Scientist: The target is an endonuclease/exonuclease/phosphatase domain-containing protein from Aphanomyces astaci.

Target sequence: MTISLDESLRGRVIRDNVGLLAHFECVDRPATQFIVASTHLFWDPAQADVKLVQTKFMLDAIDAFVAELPRRRLPVFFAGDFNSLPDSDVVHHVTSRGLASAYSTYDPVSGEPRFTNVNGVVTAESTGPAFVGTLDYIFYDKAHVKVHKLMPLMEYDEAVADGGALPNRTVGSDHLPLMATFVFK

Starting minibinder: SLYIIFLRSRVEDGKLNAKVYLMTREDDEVKMKHIADLELADGDTVEVDVDGYTVTVSFKDGEIVITITS

All structures here, and every verdict on whether binding rises, falls or holds, are computed rather than measured.

What happens on changing the binder's arginine 8 to phenylalanine and valine 65 to tryptophan?

Colleague: Computed binding goes down sharply, so the starting design remains the incumbent. Arg8, on the binder's first strand, originally rests against target Phe65, while Val65, on its sixth strand, has no lasting target contact. The variant cannot be placed reliably on the target, so contacts cannot tell us which mutation is responsible.

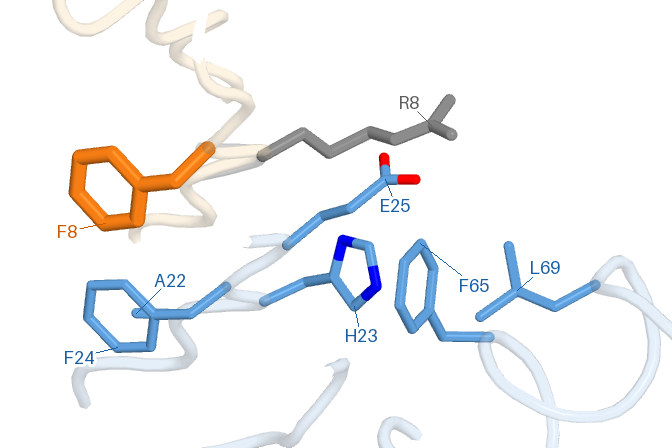
Arginine 8 to phenylalanine, overlaid on the earlier pose near target His23 and Phe65, with the old side chain gray, the new one orange and target residues blue. Each close-up shows one of several predicted models, with close polar atoms joined by dashes; only those that persist from model to model count as bonds in the text.

Scientist: What about arginine 8 to valine with valine 65 to tyrosine?

Colleague: That is a large predicted loss, and the pair is dropped. Again, no trustworthy pose emerges. Both variants remove Arg8 and put an aromatic ring at binder position 65, and either change could be the cause.

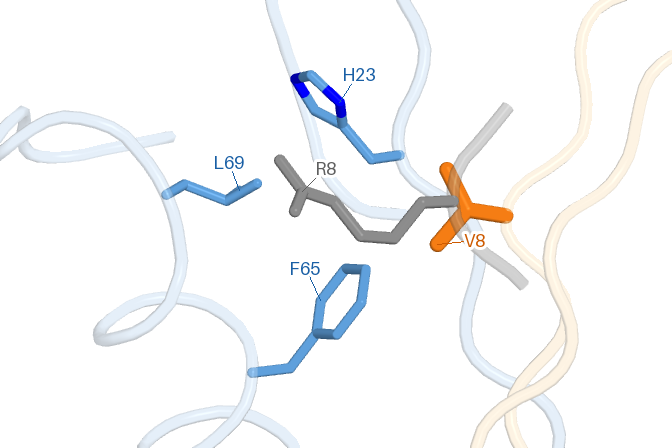
Arginine 8 to valine, near target His23, Phe65 and Leu69.

Scientist: How does phenylalanine 6 to alanine fare?

Colleague: It is predicted to be beneficial and becomes the incumbent. On the first strand, alanine touches target Leu21 and Phe65, as the ring did. Nearby, binder Arg8 gains a hydrogen bond to the backbone of target Phe65, a salt bridge with Glu68 and contact with Leu69. The smaller side chain probably lets the strand settle against the target's helix.

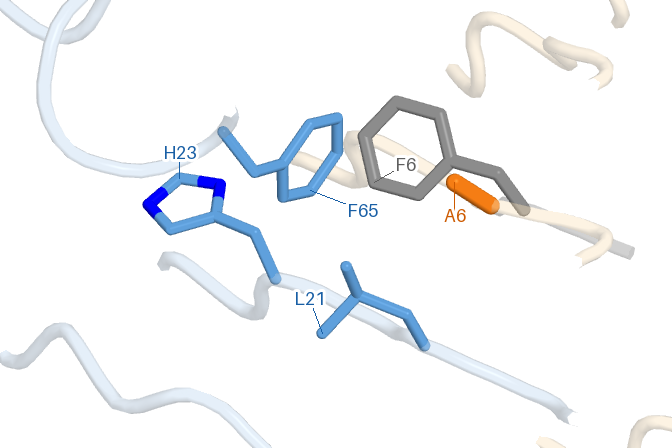
Phenylalanine 6 to alanine, beside target Leu21, His23 and Phe65.

Scientist: And serine 9 to leucine?

Colleague: The modelled interaction gets stronger, and leucine is carried forward. This first-strand position keeps its backbone pairing with target His23 and Glu25, while trading serine's extra hydrogen bond to the His23 backbone for packing against Phe24. Binder Val11 also reaches that ring, so covering it with nonpolar groups plausibly helps. Binder Arg8 gains a hydrogen bond to His23 but leaves Leu69.

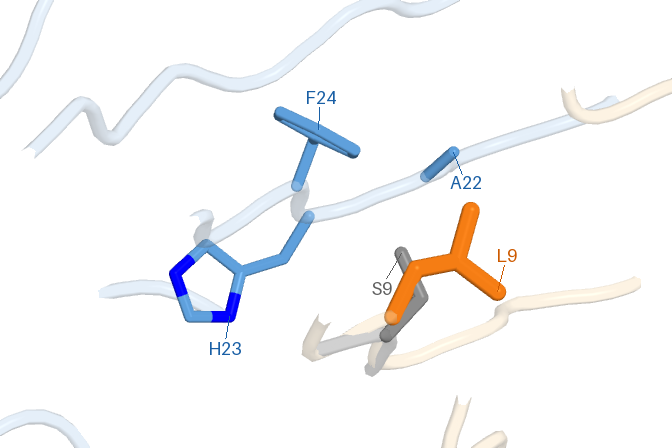
Serine 9 to leucine, with target Ala22, His23 and Phe24.

Scientist: What comes of isoleucine 5 to valine together with isoleucine 64 to valine?

Colleague: The pair is predicted to be neutral, so both isoleucines stay. Val5 preserves the first strand's backbone bonds to target Gly19 and Leu21 but loses Val18, and Val64, on the sixth strand, still meets target Phe24. Elsewhere, binder Thr67 picks up target Arg12, and binder Arg8 loses its bond to His23. These shifts seem minor, or they cancel.

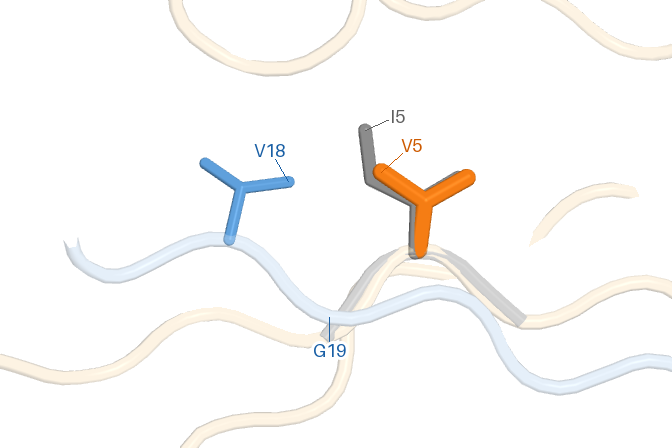
Isoleucine 5 to valine, next to target Val18 and Gly19.

Scientist: Suppose we change arginine 8 to lysine.

Colleague: The calculation disfavors it, and arginine stays. Lysine still lies against target Phe65, but lacks the hydrogen bonds to His23 and the Phe65 backbone, and the salt bridge with Glu68. A new backbone hydrogen bond from binder Asp13 to target Asp28 does not make up the difference. Positive charge alone appears insufficient, perhaps because arginine's broad guanidinium group can engage several partners at once.

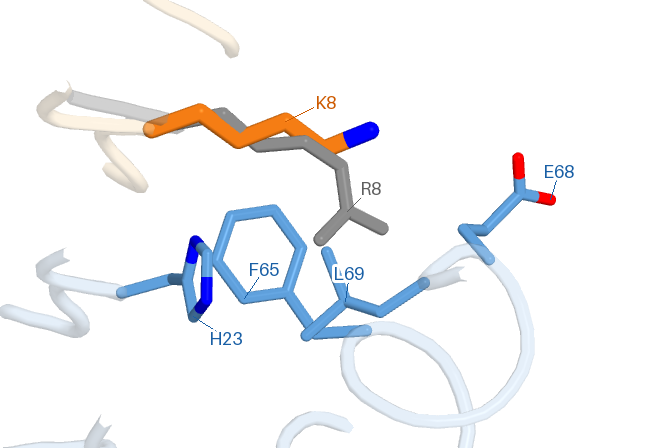
Arginine 8 to lysine, among target His23, Phe65, Glu68 and Leu69.

Scientist: What does serine 1 to asparagine do?

Colleague: Computed binding holds about level, leaving the incumbent in place. Either residue, at the binder's tip, only grazes target Asn17, so there is probably little at stake.

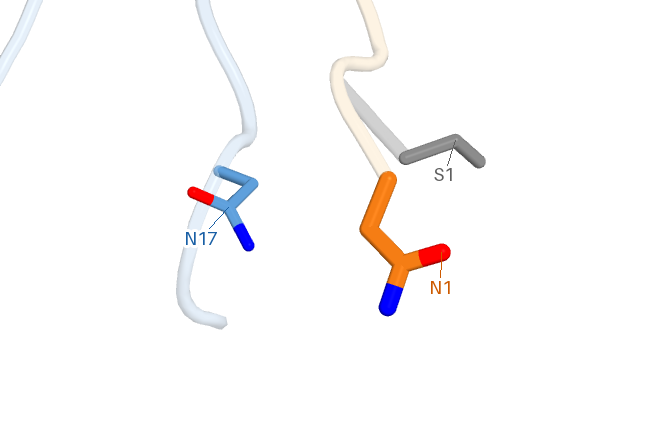
Serine 1 to asparagine, near target Asn17.

Scientist: How about arginine 8 to tryptophan plus arginine 25 to tyrosine?

Colleague: The modelled interaction gets weaker, and neither is kept. Trp8 hydrogen-bonds to target His23 and touches Leu69 and Pro70, but gives up Phe65 and Glu68. On the second strand, Tyr25 retains contact with target Phe57 and adds hydrogen bonds to Lys56 and Asp60. Binder Arg10 also loses its salt bridge with target Glu25. The lost charge pairs may outweigh the additions, though the mutations' effects cannot be separated.

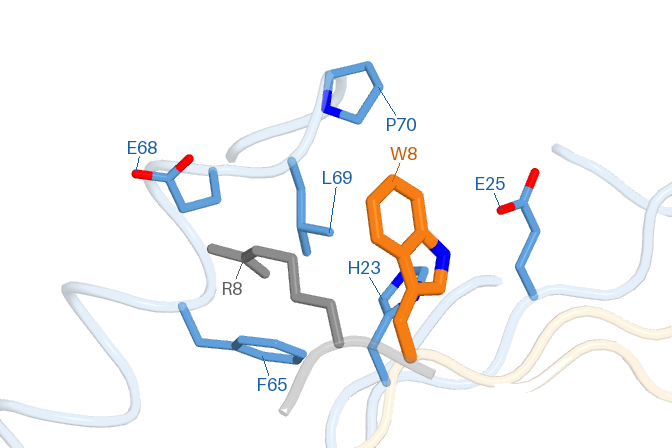
Arginine 8 to tryptophan, with target His23, Phe65, Glu68, Leu69 and Pro70.

Scientist: And arginine 25 to histidine, alone?

Colleague: There is no clear predicted gain or loss, so Arg25 remains. Histidine leans on target Phe57 as arginine does, which may be all this position needs. Binder Leu2 loses contact with target Asn17 without evident cost.

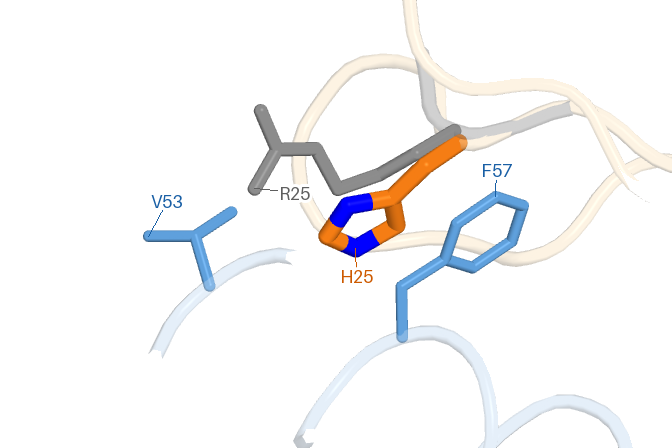
Arginine 25 to histidine, beside target Val53 and Phe57.

Scientist: What follows from tyrosine 3 to lysine with leucine 9 to isoleucine?

Colleague: Computed binding goes up, and both join the incumbent. Along the first strand, Lys3 keeps the backbone bonds to target Asn17 and Gly19, while Ile9 keeps those to His23 and Glu25 and still covers Phe24. The contacts do not explain the gain, as binder Val11 and Ile68 actually lose some packing. Isoleucine's preference for strands could contribute, but neither mutation can be credited alone.

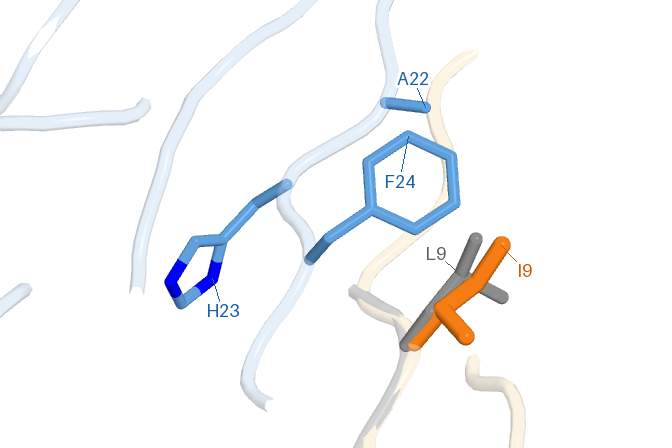
Leucine 9 to isoleucine, with target Ala22, His23 and Phe24.

Scientist: In this new background, what does arginine 8 to lysine give?

Colleague: A predicted loss again, so Arg8 is retained. Lysine touches target Phe65 and Leu69, but forms neither the hydrogen bond to the Phe65 backbone nor the Glu68 salt bridge. That supports the idea that these polar links matter.

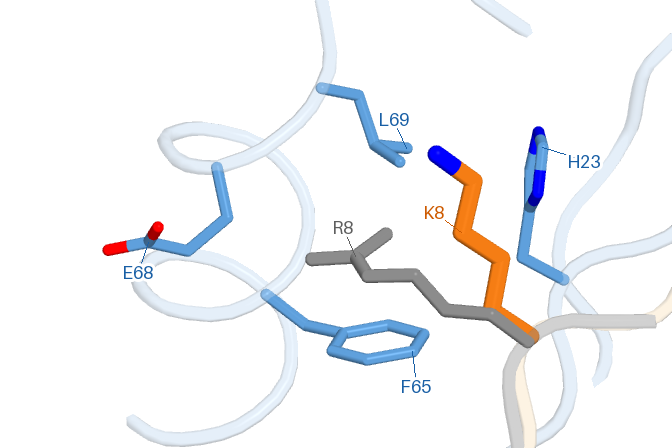
Arginine 8 to lysine, near target His23, Phe65, Glu68 and Leu69.

Scientist: What about isoleucine 68 to tyrosine?

Colleague: The modelled interaction is about as strong as before, and isoleucine stays. This sixth-strand position exchanges contact with target Leu20 for packing against Glu7 and Val18, plus hydrogen bonds to the backbones of Ser8 and Val18. Binder Ile5 takes up the Leu20 contact. Extra hydrogen bonds need not help, since polar groups must shed water to form them.

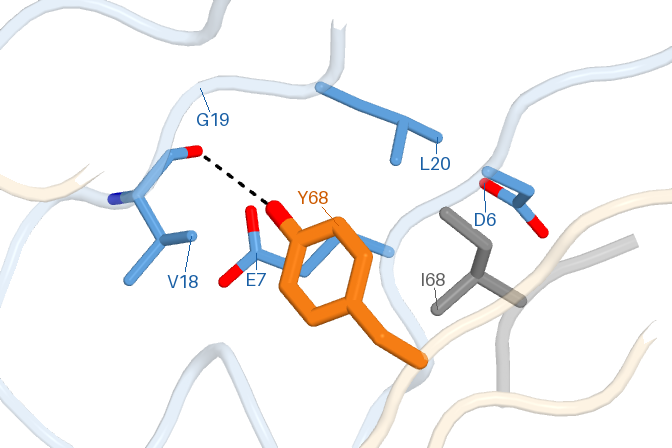
Isoleucine 68 to tyrosine, among target Glu7, Val18 and Leu20.

Scientist: How does arginine 25 to asparagine compare?

Colleague: It comes out neutral in the calculation and is not adopted. In the current incumbent, Arg25 touches target Phe57 and forms a salt bridge with Asp60. Asparagine keeps only Phe57, suggesting that this bridge contributes little.

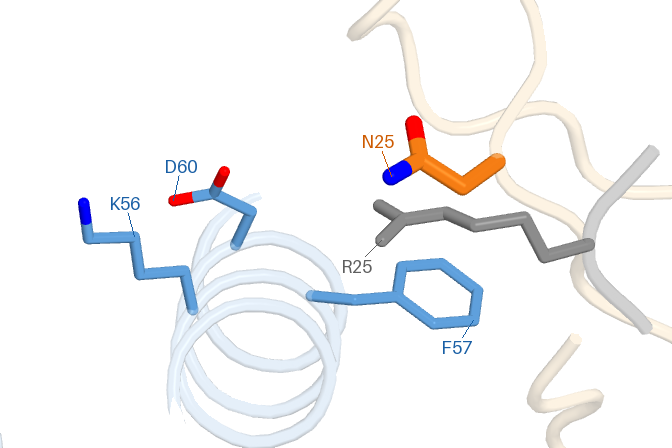
Arginine 25 to asparagine, beside target Lys56, Phe57 and Asp60.

Scientist: And alanine 6 to glutamate?

Colleague: That is predicted to be strongly deleterious, so alanine stays. Glu6 touches target Leu21 but no longer Phe65. Binder Arg8 loses its hydrogen bond to the Phe65 backbone, and binder Leu2 and Ile4 lose contacts too. A longer, charged side chain in this nonpolar spot likely unsettles the strand.

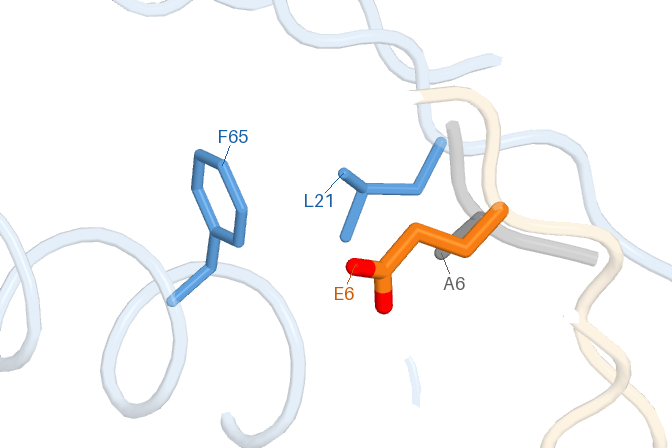
Alanine 6 to glutamate, next to target Leu21 and Phe65.

Scientist: What is the effect of arginine 25 to lysine?

Colleague: Computed binding is essentially unchanged, and the incumbent stands. Lysine reproduces both the contact with target Phe57 and the salt bridge with Asp60. The same exchange is disfavored at binder position 8, so how conservative a mutation is depends on its surroundings.

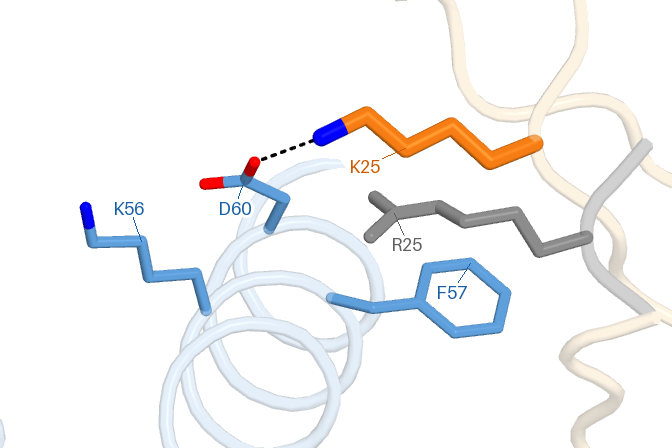
Arginine 25 to lysine, with target Lys56, Phe57 and Asp60.

Scientist: What happens with arginine 8 to alanine and glutamate 12 to alanine?

Colleague: The pair is disfavored by the calculation and set aside. Ala8 only brushes target His23 and Phe65, without arginine's hydrogen bond or salt bridge. Ala12, at the end of the first strand, still meets target Val27. Given the lysine variants, position 8 is the likelier cause, although this pair does not isolate it.

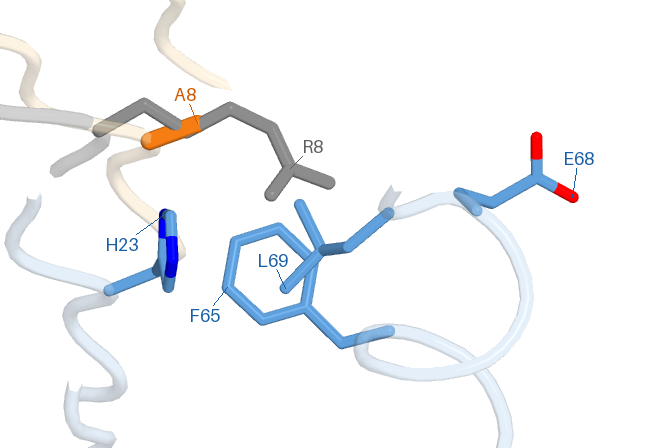
Arginine 8 to alanine, near target His23, Phe65, Glu68 and Leu69.

Scientist: Which design is best overall?

Colleague: The one carrying Lys3, Ala6 and Ile9, whose predicted binding is far stronger than the starting design's.

Its sequence: SLKIIALRIRVEDGKLNAKVYLMTREDDEVKMKHIADLELADGDTVEVDVDGYTVTVSFKDGEIVITITS

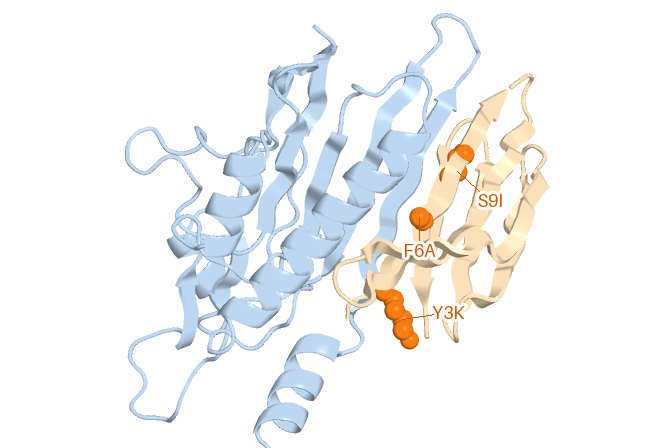
The final complex, with the target pale blue, the binder pale orange and side chains that differ from the start as orange spheres.

Scientist: So what does this target want from a binder?

Colleague: The predictions favor a strand that pairs with the target from Asn17 to Val27, through the backbone of binder positions 3, 5, 7, 9 and 11. Along it, they prefer a small nonpolar residue at 6, facing target Leu21 and Phe65, and a branched hydrophobic one at 9, against Phe24. At 8 they prefer arginine, which reaches target Glu68 and the Phe65 backbone.

Hydrophobic packing flanks this strand, with binder Leu2 and Ile4 on target Phe57, and binder Ile64, Ile66 and Ile68 over target Phe24 and Leu20. Binder positions 1, 25 and 68 tolerate the single mutations tried. The calculations argue against bulk or negative charge at 6, and against replacing Arg8, even with lysine. Aromatics at binder position 65 remain suspect, though they appear only alongside the loss of Arg8.